# Fitting an antibody to the loops of Lep d 2

A surface that mixes exposed backbone, hydrophobic side chains and arginines asks a binder to handle hydrogen bonding, packing and charge at once. That is the problem posed by this target, a Culex pipiens protein annotated as mite group 2 allergen Lep d 2. All structures and outcomes here come from computation rather than measurement.

Target sequence: MLKFILVVLVPVLVKSDSASFRACPNGAPAPASVTIQGCSVPPCILRRGQTLKAEVRGIVSPVSTENVQAYTRISLGGVSLGIVMPEELVDACKVIQCPVEAGVALNYTFSYPALYLPILHINVKVRFGLQAGTTQIGCVEFDGIVL

Starting antibody Fv: VH: EVQLVQSGPELKKPGASVKVSCKASGYTFTNAVINWVRQAPGQGLEWMGWIYIETRKPTYADDFKGRFVFSLDTSVSTAYLQISSLKAEDTAVYYCERIRRGSNWGQGTLVTVSS VL: DIQVTQSPSSLSASVGDRVTITCITSTDIQNYLNWYQQKPGKVPKLLISGADTLKPGVPSRFSGSGSGTDFTLTISSLQPEDVATYYCLQDDESIRTFGQGTKVEIK

Computed backbone of the complex, before any changes:
Amino acid sequence: MLKFILVVLVPVLVKSDSASFRACPNGAPAPASVTIQGCSVPPCILRRGQTLKAEVRGIVSPVSTENVQAYTRISLGGVSLGIVMPEELVDACKVIQCPVEAGVALNYTFSYPALYLPILHINVKVRFGLQAGTTQIGCVEFDGIVL
Amino acid sequence: EVQLVQSGPELKKPGASVKVSCKASGYTFTNAVINWVRQAPGQGLEWMGWIYIETRKPTYADDFKGRFVFSLDTSVSTAYLQISSLKAEDTAVYYCERIRRGSNWGQGTLVTVSS
Amino acid sequence: DIQVTQSPSSLSASVGDRVTITCITSTDIQNYLNWYQQKPGKVPKLLISGADTLKPGVPSRFSGSGSGTDFTLTISSLQPEDVATYYCLQDDESIRTFGQGTKVEIK
């Protein structure tokens, strides 16, 4: 019997194909799975300046679109830290094949190099998402600890 | 106990400058964000922007880009708001708010701009 | 820019009444909405963050709900000490926006 004490000390069984995540509270479609590089079980340890990668699989867009924008949000106790996707990373069509067709699954790796974390020693919620204008294509949320 | 103490009221003429201070006590002046909020007489709250203490990097709301400058002096645990080329419509109470694991407000600083 | 419309602008209610204040945003802000209280002559105080999370020391008669564009602050049983102006704050992007405020008074 394997016991998990995620908040304290206990080593856990690692599943490389799935990490705990939540749907975003905006109705965005949840993807099939998420793999967070260097983090098997949230809360994930986050360090200033690291590259944060999250491979998100099975994103199914509700619309067909020629343009897809990537976004990120990081918050502390429900208060935003004003951290947004760097401008050069907003155009997801540089990485995925666009146009995107409604109902067709896609995969996307969110890669946030040089993670900007201006407040240390806090618990955060991290969100990564794709959108077309105001229409949400997919979004995930997971917990982090900034060290 | 975290306390933010702001400088006293200011009476200025149009075209002058003012510097409002917000001094922190009861904690280390690190790892937090300082918001600046304006409240004109009889009006609601207006977010002006914020500055991160560790990076000293400010962000301003659009209406506050230009004449409004946030700065810090960490040696005296103090955040500053400087307003240049004062106008009558800058008459307001100016608040600082510190956010880290909670929210703490300064008592406000009344700036009156009158000829 | 995200527009925030808060209603009503003012209300009067009796002690013990249920009070409801709403904020509507022009775009989907997920749950990035906070509620502040400013008592007469006092500094603002954060009551609720993340649409529904009560801050420590806030009485349980306060609650928040909503997501997306429609948000509600509820005072389940109004008390004399709740006389204040209440503000919502949208907090989704790098820019924050206060609602216009709701002045709550006792009849």

Numbering runs sequentially along each chain and follows no antibody scheme. Each mutant is made from and compared with the baseline, the best design so far.

## CDR-L2, CDR-L3 and their surroundings

Q: What does light-chain T53N do in CDR-L2?

A: It is predicted to be advantageous and enters the baseline. Light-chain Thr53 has no lasting contact with the target, and asparagine only grazes target Gly78. So faint a contact does not explain the gain.

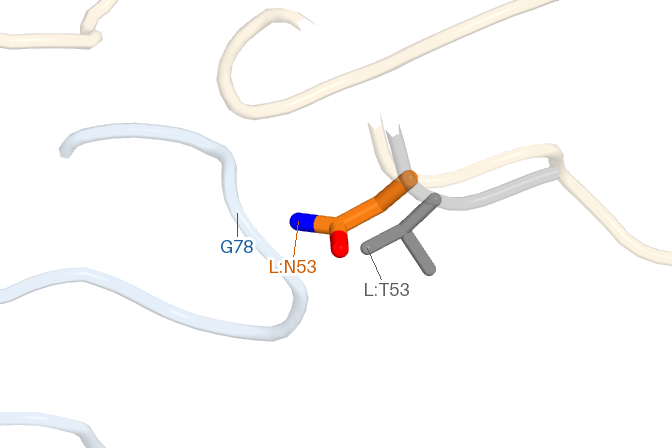
Light-chain T53N is shown with target Gly78, with the old side chain gray, the new one orange and the target blue. In every panel, a dashed line is a polar contact in that particular model; some don't hold up in repeat predictions, and the text doesn't count them.

Q: How does heavy-chain T55I + light-chain D92E + light-chain E93K fare, spanning CDR-H2 and CDR-L3?

A: The predicted effect is positive, and all three replacements are kept. Heavy-chain Thr55 rests against target Pro118, while the more hydrophobic isoleucine also reaches target Tyr116. Light-chain Glu92 keeps the salt bridge that aspartate makes to target Arg73, adding packing and a hydrogen bond from its own backbone.

Light-chain Lys93 gives up glutamate's salt bridge and brings a like charge near target Arg73, but lies against that residue and target Val84. Elsewhere, light-chain Gln30 gains contacts with target Asn26 and Tyr71, while light-chain contacts with target Pro25 are lost. Better packing may outweigh the repulsion, though no single replacement can be credited.

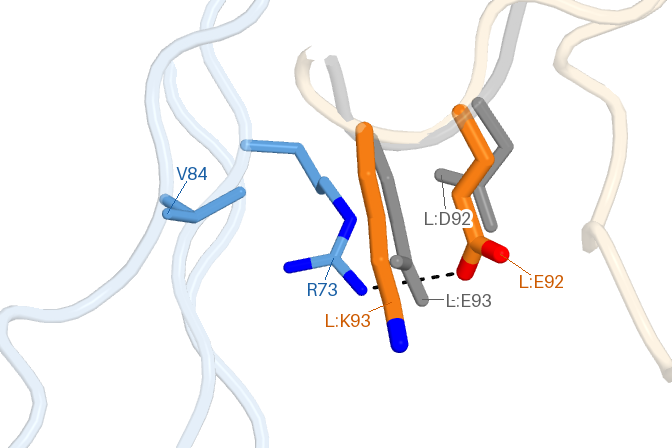
Light-chain D92E + E93K is shown with target Arg73 and Val84.

Q: What follows from light-chain E92S in CDR-L3?

A: A large predicted loss follows, so Glu92 stays. Glutamate engages target Arg73 through charge, packing and a backbone hydrogen bond, whereas the serine mutant cannot be placed reliably on the target. A short, neutral side chain probably cannot stand in for an acid beside this arginine.

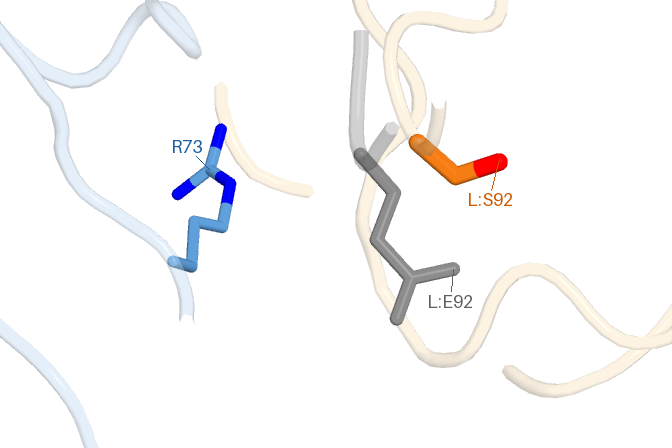
Light-chain E92S is shown with target Arg73.

Q: What is the effect of light-chain S49D, in the framework beside CDR-L2?

A: It is predicted to be severely damaging and is not kept. Serine hydrogen-bonds to the backbone of target Gly77 and sits against target Gly78. Aspartate touches both glycines without that bond, and light-chain Lys55 also loses its bond to target Gly77. A likely reason is that a carboxylate, unlike a hydroxyl, cannot donate a hydrogen bond to a backbone carbonyl.

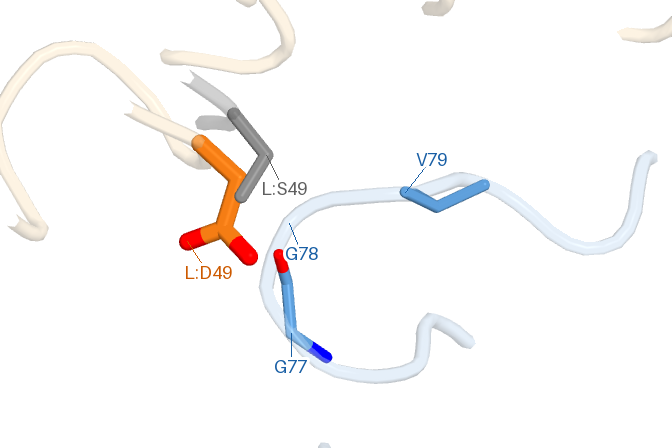
Light-chain S49D is shown with target Gly77, Gly78 and Val79.

Q: What happens when light-chain K55E reverses a charge in CDR-L2?

A: The result is a predicted gain, and this mutant becomes the baseline. Lysine hydrogen-bonds to the backbone of target Gly77, while glutamate makes no persistent target contact. The hydrogen bond from light-chain Ser49 moves from target Gly77 to Gly78.

Farther away, heavy-chain Val33 gains target Pro118, heavy-chain Tyr52 trades target Ile119 for Tyr116, and heavy-chain Arg100 loses its bond to the backbone of target His121. The benefit may therefore be indirect, arising as the interface resettles.

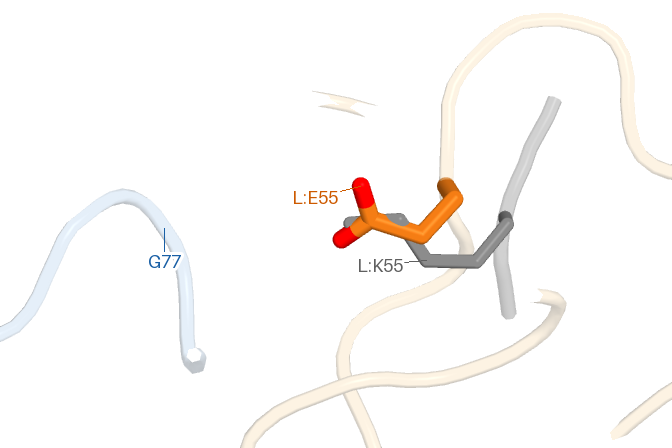
Light-chain K55E is shown with target Gly77.

## Across the heavy-chain and light-chain loops

Q: How does heavy-chain R100N + light-chain Y32R + light-chain G50R turn out, across CDR-H3, CDR-L1 and CDR-L2?

A: The predicted effect is strongly negative, and the baseline stands. Heavy-chain Arg100 only brushes target Leu76, but light-chain Tyr32 lies against target Arg73 and Arg127 and hydrogen-bonds to the latter. Light-chain Gly50 bonds backbone to backbone with target Gly78. The mutant yields no dependable model of the complex. Repulsion near the target arginines and crowding at the glycine loop are plausible causes that cannot be separated here.

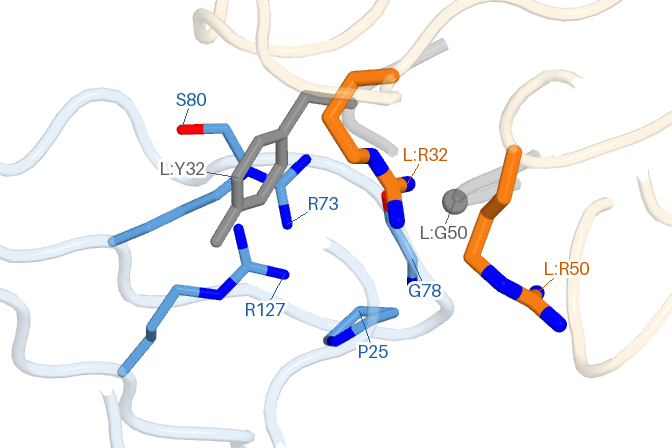
Light-chain Y32R + G50R is shown with target Pro25, Arg73, Gly78, Ser80 and Arg127.

Q: What does heavy-chain N31M do in CDR-H1?

A: It brings a predicted loss, so Asn31 remains. Asparagine nestles against target Ile119 and Leu120 and hydrogen-bonds to the latter's backbone. Methionine keeps only the packing with target Leu120, and heavy-chain Val33 and Tyr52 lose contact with target Pro118 and Tyr116, respectively. Even this hydrophobic loop seems to benefit from a polar partner for its backbone.

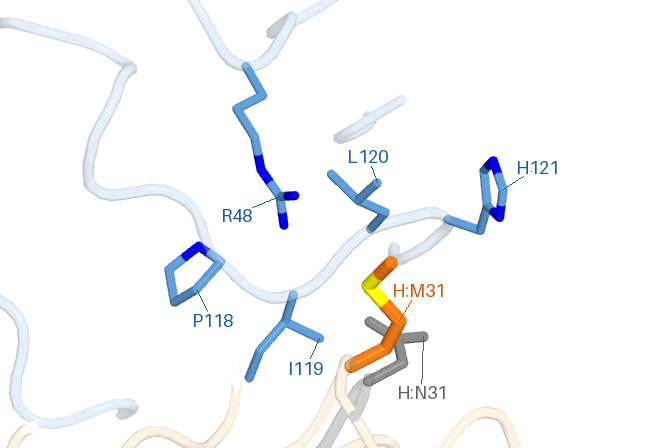
Heavy-chain N31M is shown with target Arg48, Pro118, Ile119, Leu120 and His121.

Q: How does light-chain G50M fare in CDR-L2?

A: It is predicted to be highly damaging and is dropped. Glycine's backbone hydrogen bond with target Gly78 gives way to simple packing, and neighbouring light-chain Ser49 loses its bond to the same residue. Gains and losses in the heavy chain accompany this. Methionine's bulk probably holds the two backbones apart.

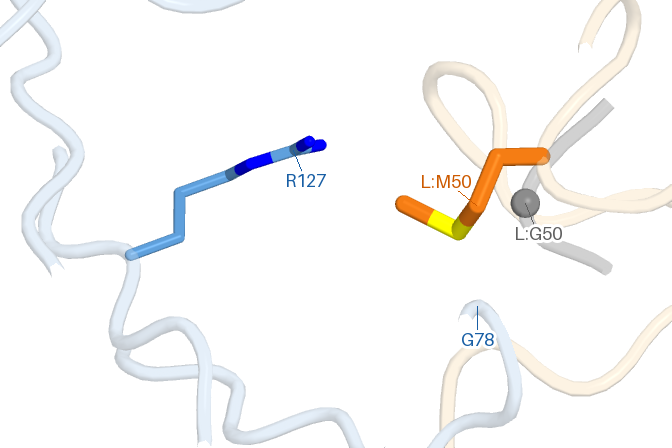
Light-chain G50M is shown with target Gly78 and Arg127.

Q: What comes of light-chain K93Y in CDR-L3?

A: The predicted loss is large, and Lys93 is retained. Tyrosine removes the like charge near target Arg73, but exchanges lysine's packing against target Arg73 and Val84 for glancing contacts with target Arg73 and Gly82. A flexible chain may fit here where a rigid ring does not.

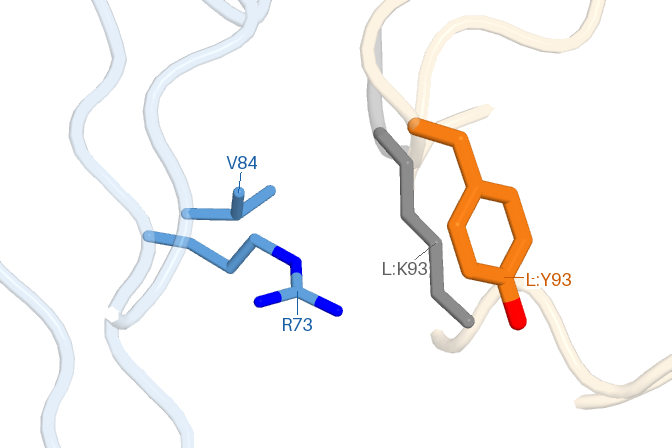
Light-chain K93Y is shown with target Arg73 and Val84.

Q: What is the outcome of heavy-chain I55T + light-chain Y32L + light-chain E92S, in CDR-H2, CDR-L1 and CDR-L3?

A: The combination is predicted to be severely damaging, and none of it is kept. In the baseline, heavy-chain Ile55 meets target Tyr116, light-chain Tyr32 meets target Arg73 and Arg127, and light-chain Glu92 pairs with target Arg73. The mutant's placement is too uncertain to assign contacts. Because E92S alone causes a large loss, this says little about the other two replacements.

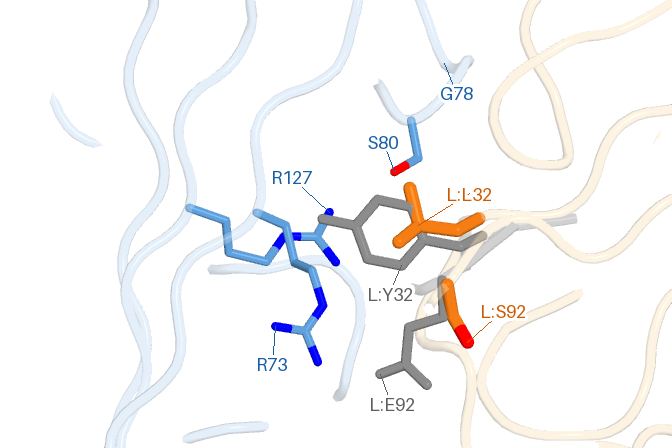
Light-chain Y32L + E92S is laid onto the baseline pose, with target Arg73, Gly78, Ser80 and Arg127.

Q: How does heavy-chain V33F in CDR-H1 compare with the baseline?

A: Its predicted effect is sharply negative, so Val33 stays. Valine fits against target Pro118 and Ile119, whereas phenylalanine meets target Leu81 and Pro118. New contacts appear elsewhere, but heavy-chain Asn31 loses its bond to target Leu120 and heavy-chain Tyr52 leaves target Tyr116. The larger ring seems to displace its neighbours.

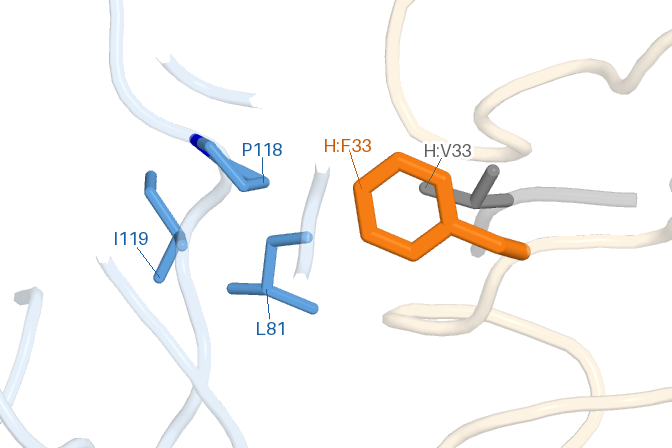
Heavy-chain V33F is shown with target Leu81, Pro118 and Ile119.

## Along the target's glycine-rich loop

Q: What does light-chain G50S do in CDR-L2?

A: It gives a predicted loss and is set aside. Serine still hydrogen-bonds to the backbone of target Gly78, but glycine's backbone-to-backbone pairing is gone, and heavy-chain packing around target Tyr116, Pro118 and Ile119 is rearranged. The loss is milder than with methionine, consistent with a tight space in which larger side chains cost more.

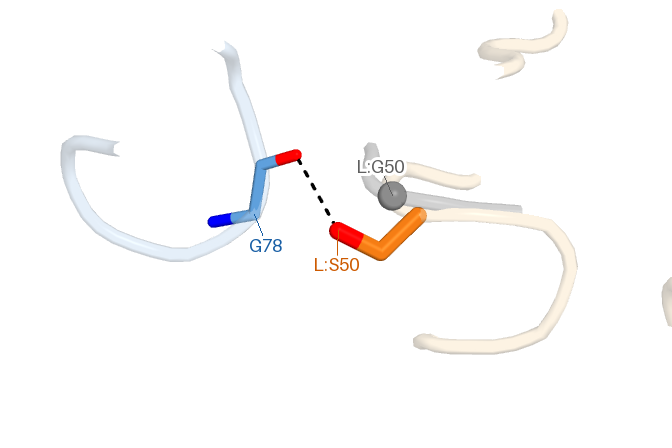
Light-chain G50S is shown with target Gly78.

Q: What happens with light-chain S49K in the framework?

A: A large predicted loss leaves the baseline unchanged. Serine touches target Gly78 and bonds to its backbone, while lysine merely leans on target Gly77. The salt bridge from heavy-chain Glu54 to target Arg48 also disappears. Since aspartate and lysine both fare badly, this position appears to suit a small, neutral hydrogen-bonding group.

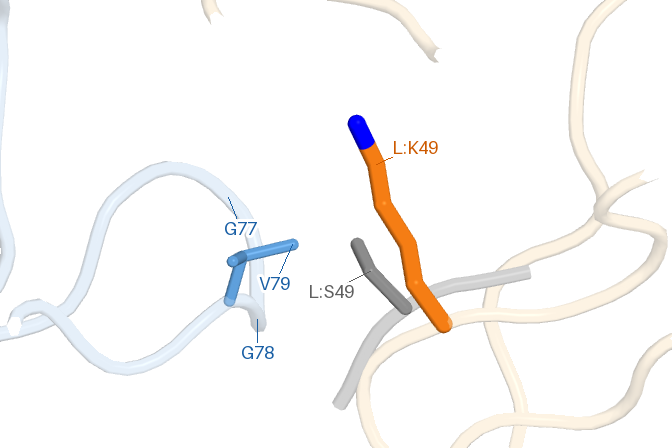
Light-chain S49K is shown with target Gly77, Gly78 and Val79.

Q: How does heavy-chain Y52S + light-chain N34G + light-chain S94D fare, in CDR-H2, CDR-L1 and CDR-L3?

A: It is predicted to be highly damaging and is not adopted. Heavy-chain Tyr52 bonds to the backbone of target Leu81 and lies against target Tyr116 and Pro118, while serine sustains no contact. Light-chain N34G removes faint contacts with target Gly78 and Val79, and light-chain S94D shifts a faint contact from target Gly82 to Val84. Losing the tyrosine is a plausible cause, but no mutant isolates it.

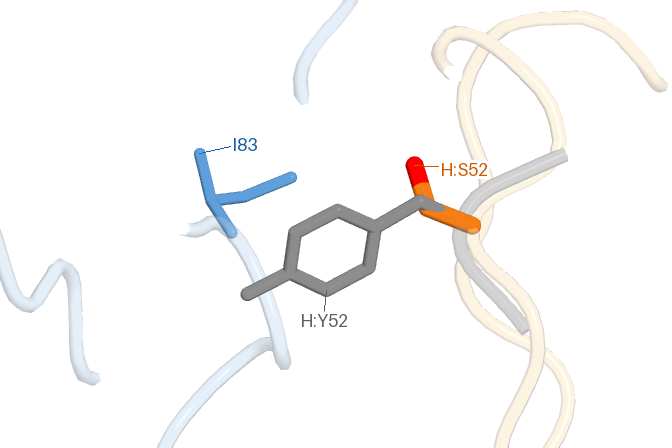
Heavy-chain Y52S is shown with target Ile83, with the old binder laid onto the new pose.

## The whole interface

The best design carries heavy-chain T55I and light-chain T53N + K55E + D92E + E93K, a large predicted gain over the start, and its interface is modelled with confidence.

Final sequence: VH: EVQLVQSGPELKKPGASVKVSCKASGYTFTNAVINWVRQAPGQGLEWMGWIYIEIRKPTYADDFKGRFVFSLDTSVSTAYLQISSLKAEDTAVYYCERIRRGSNWGQGTLVTVSS VL: DIQVTQSPSSLSASVGDRVTITCITSTDIQNYLNWYQQKPGKVPKLLISGADNLEPGVPSRFSGSGSGTDFTLTISSLQPEDVATYYCLQDEKSIRTFGQGTKVEIK

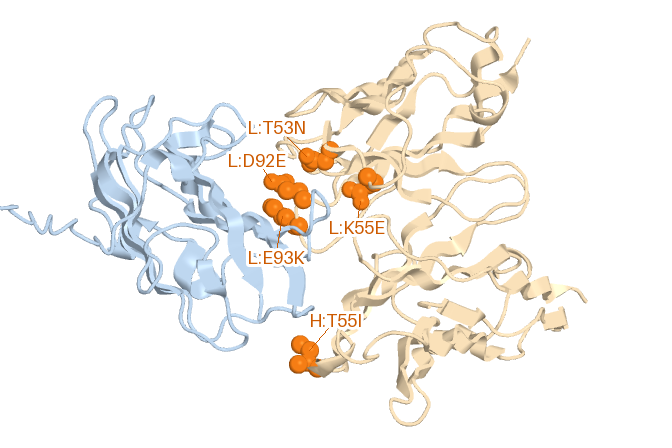
The final complex shows the target in pale blue and the binder in pale orange, with side chains that differ from the start as orange spheres.

At the target's glycine-rich loop, the predictions favor close hydrogen bonding to backbone: light-chain Ser49 and Gly50 meet target Gly78, and light-chain Asp91 meets target Ser80. Beside target Arg73, they favor an acid at light-chain position 92 and lysine over tyrosine at 93. Light-chain Gln30, Asn31 and Tyr32 supply modelled hydrogen bonds to target Arg127, though none is tested alone.

Along target Tyr116 to Leu120, the predictions favor polar Asn31 and compact Val33 in the heavy chain. Aromatic heavy-chain Tyr52 and hydrophobic Ile55 complete that patch, with less direct support. The predictions argue against charge at light-chain position 49, a side chain at 50 or serine at 92, and against methionine at heavy-chain position 31 or a bulky ring at 33.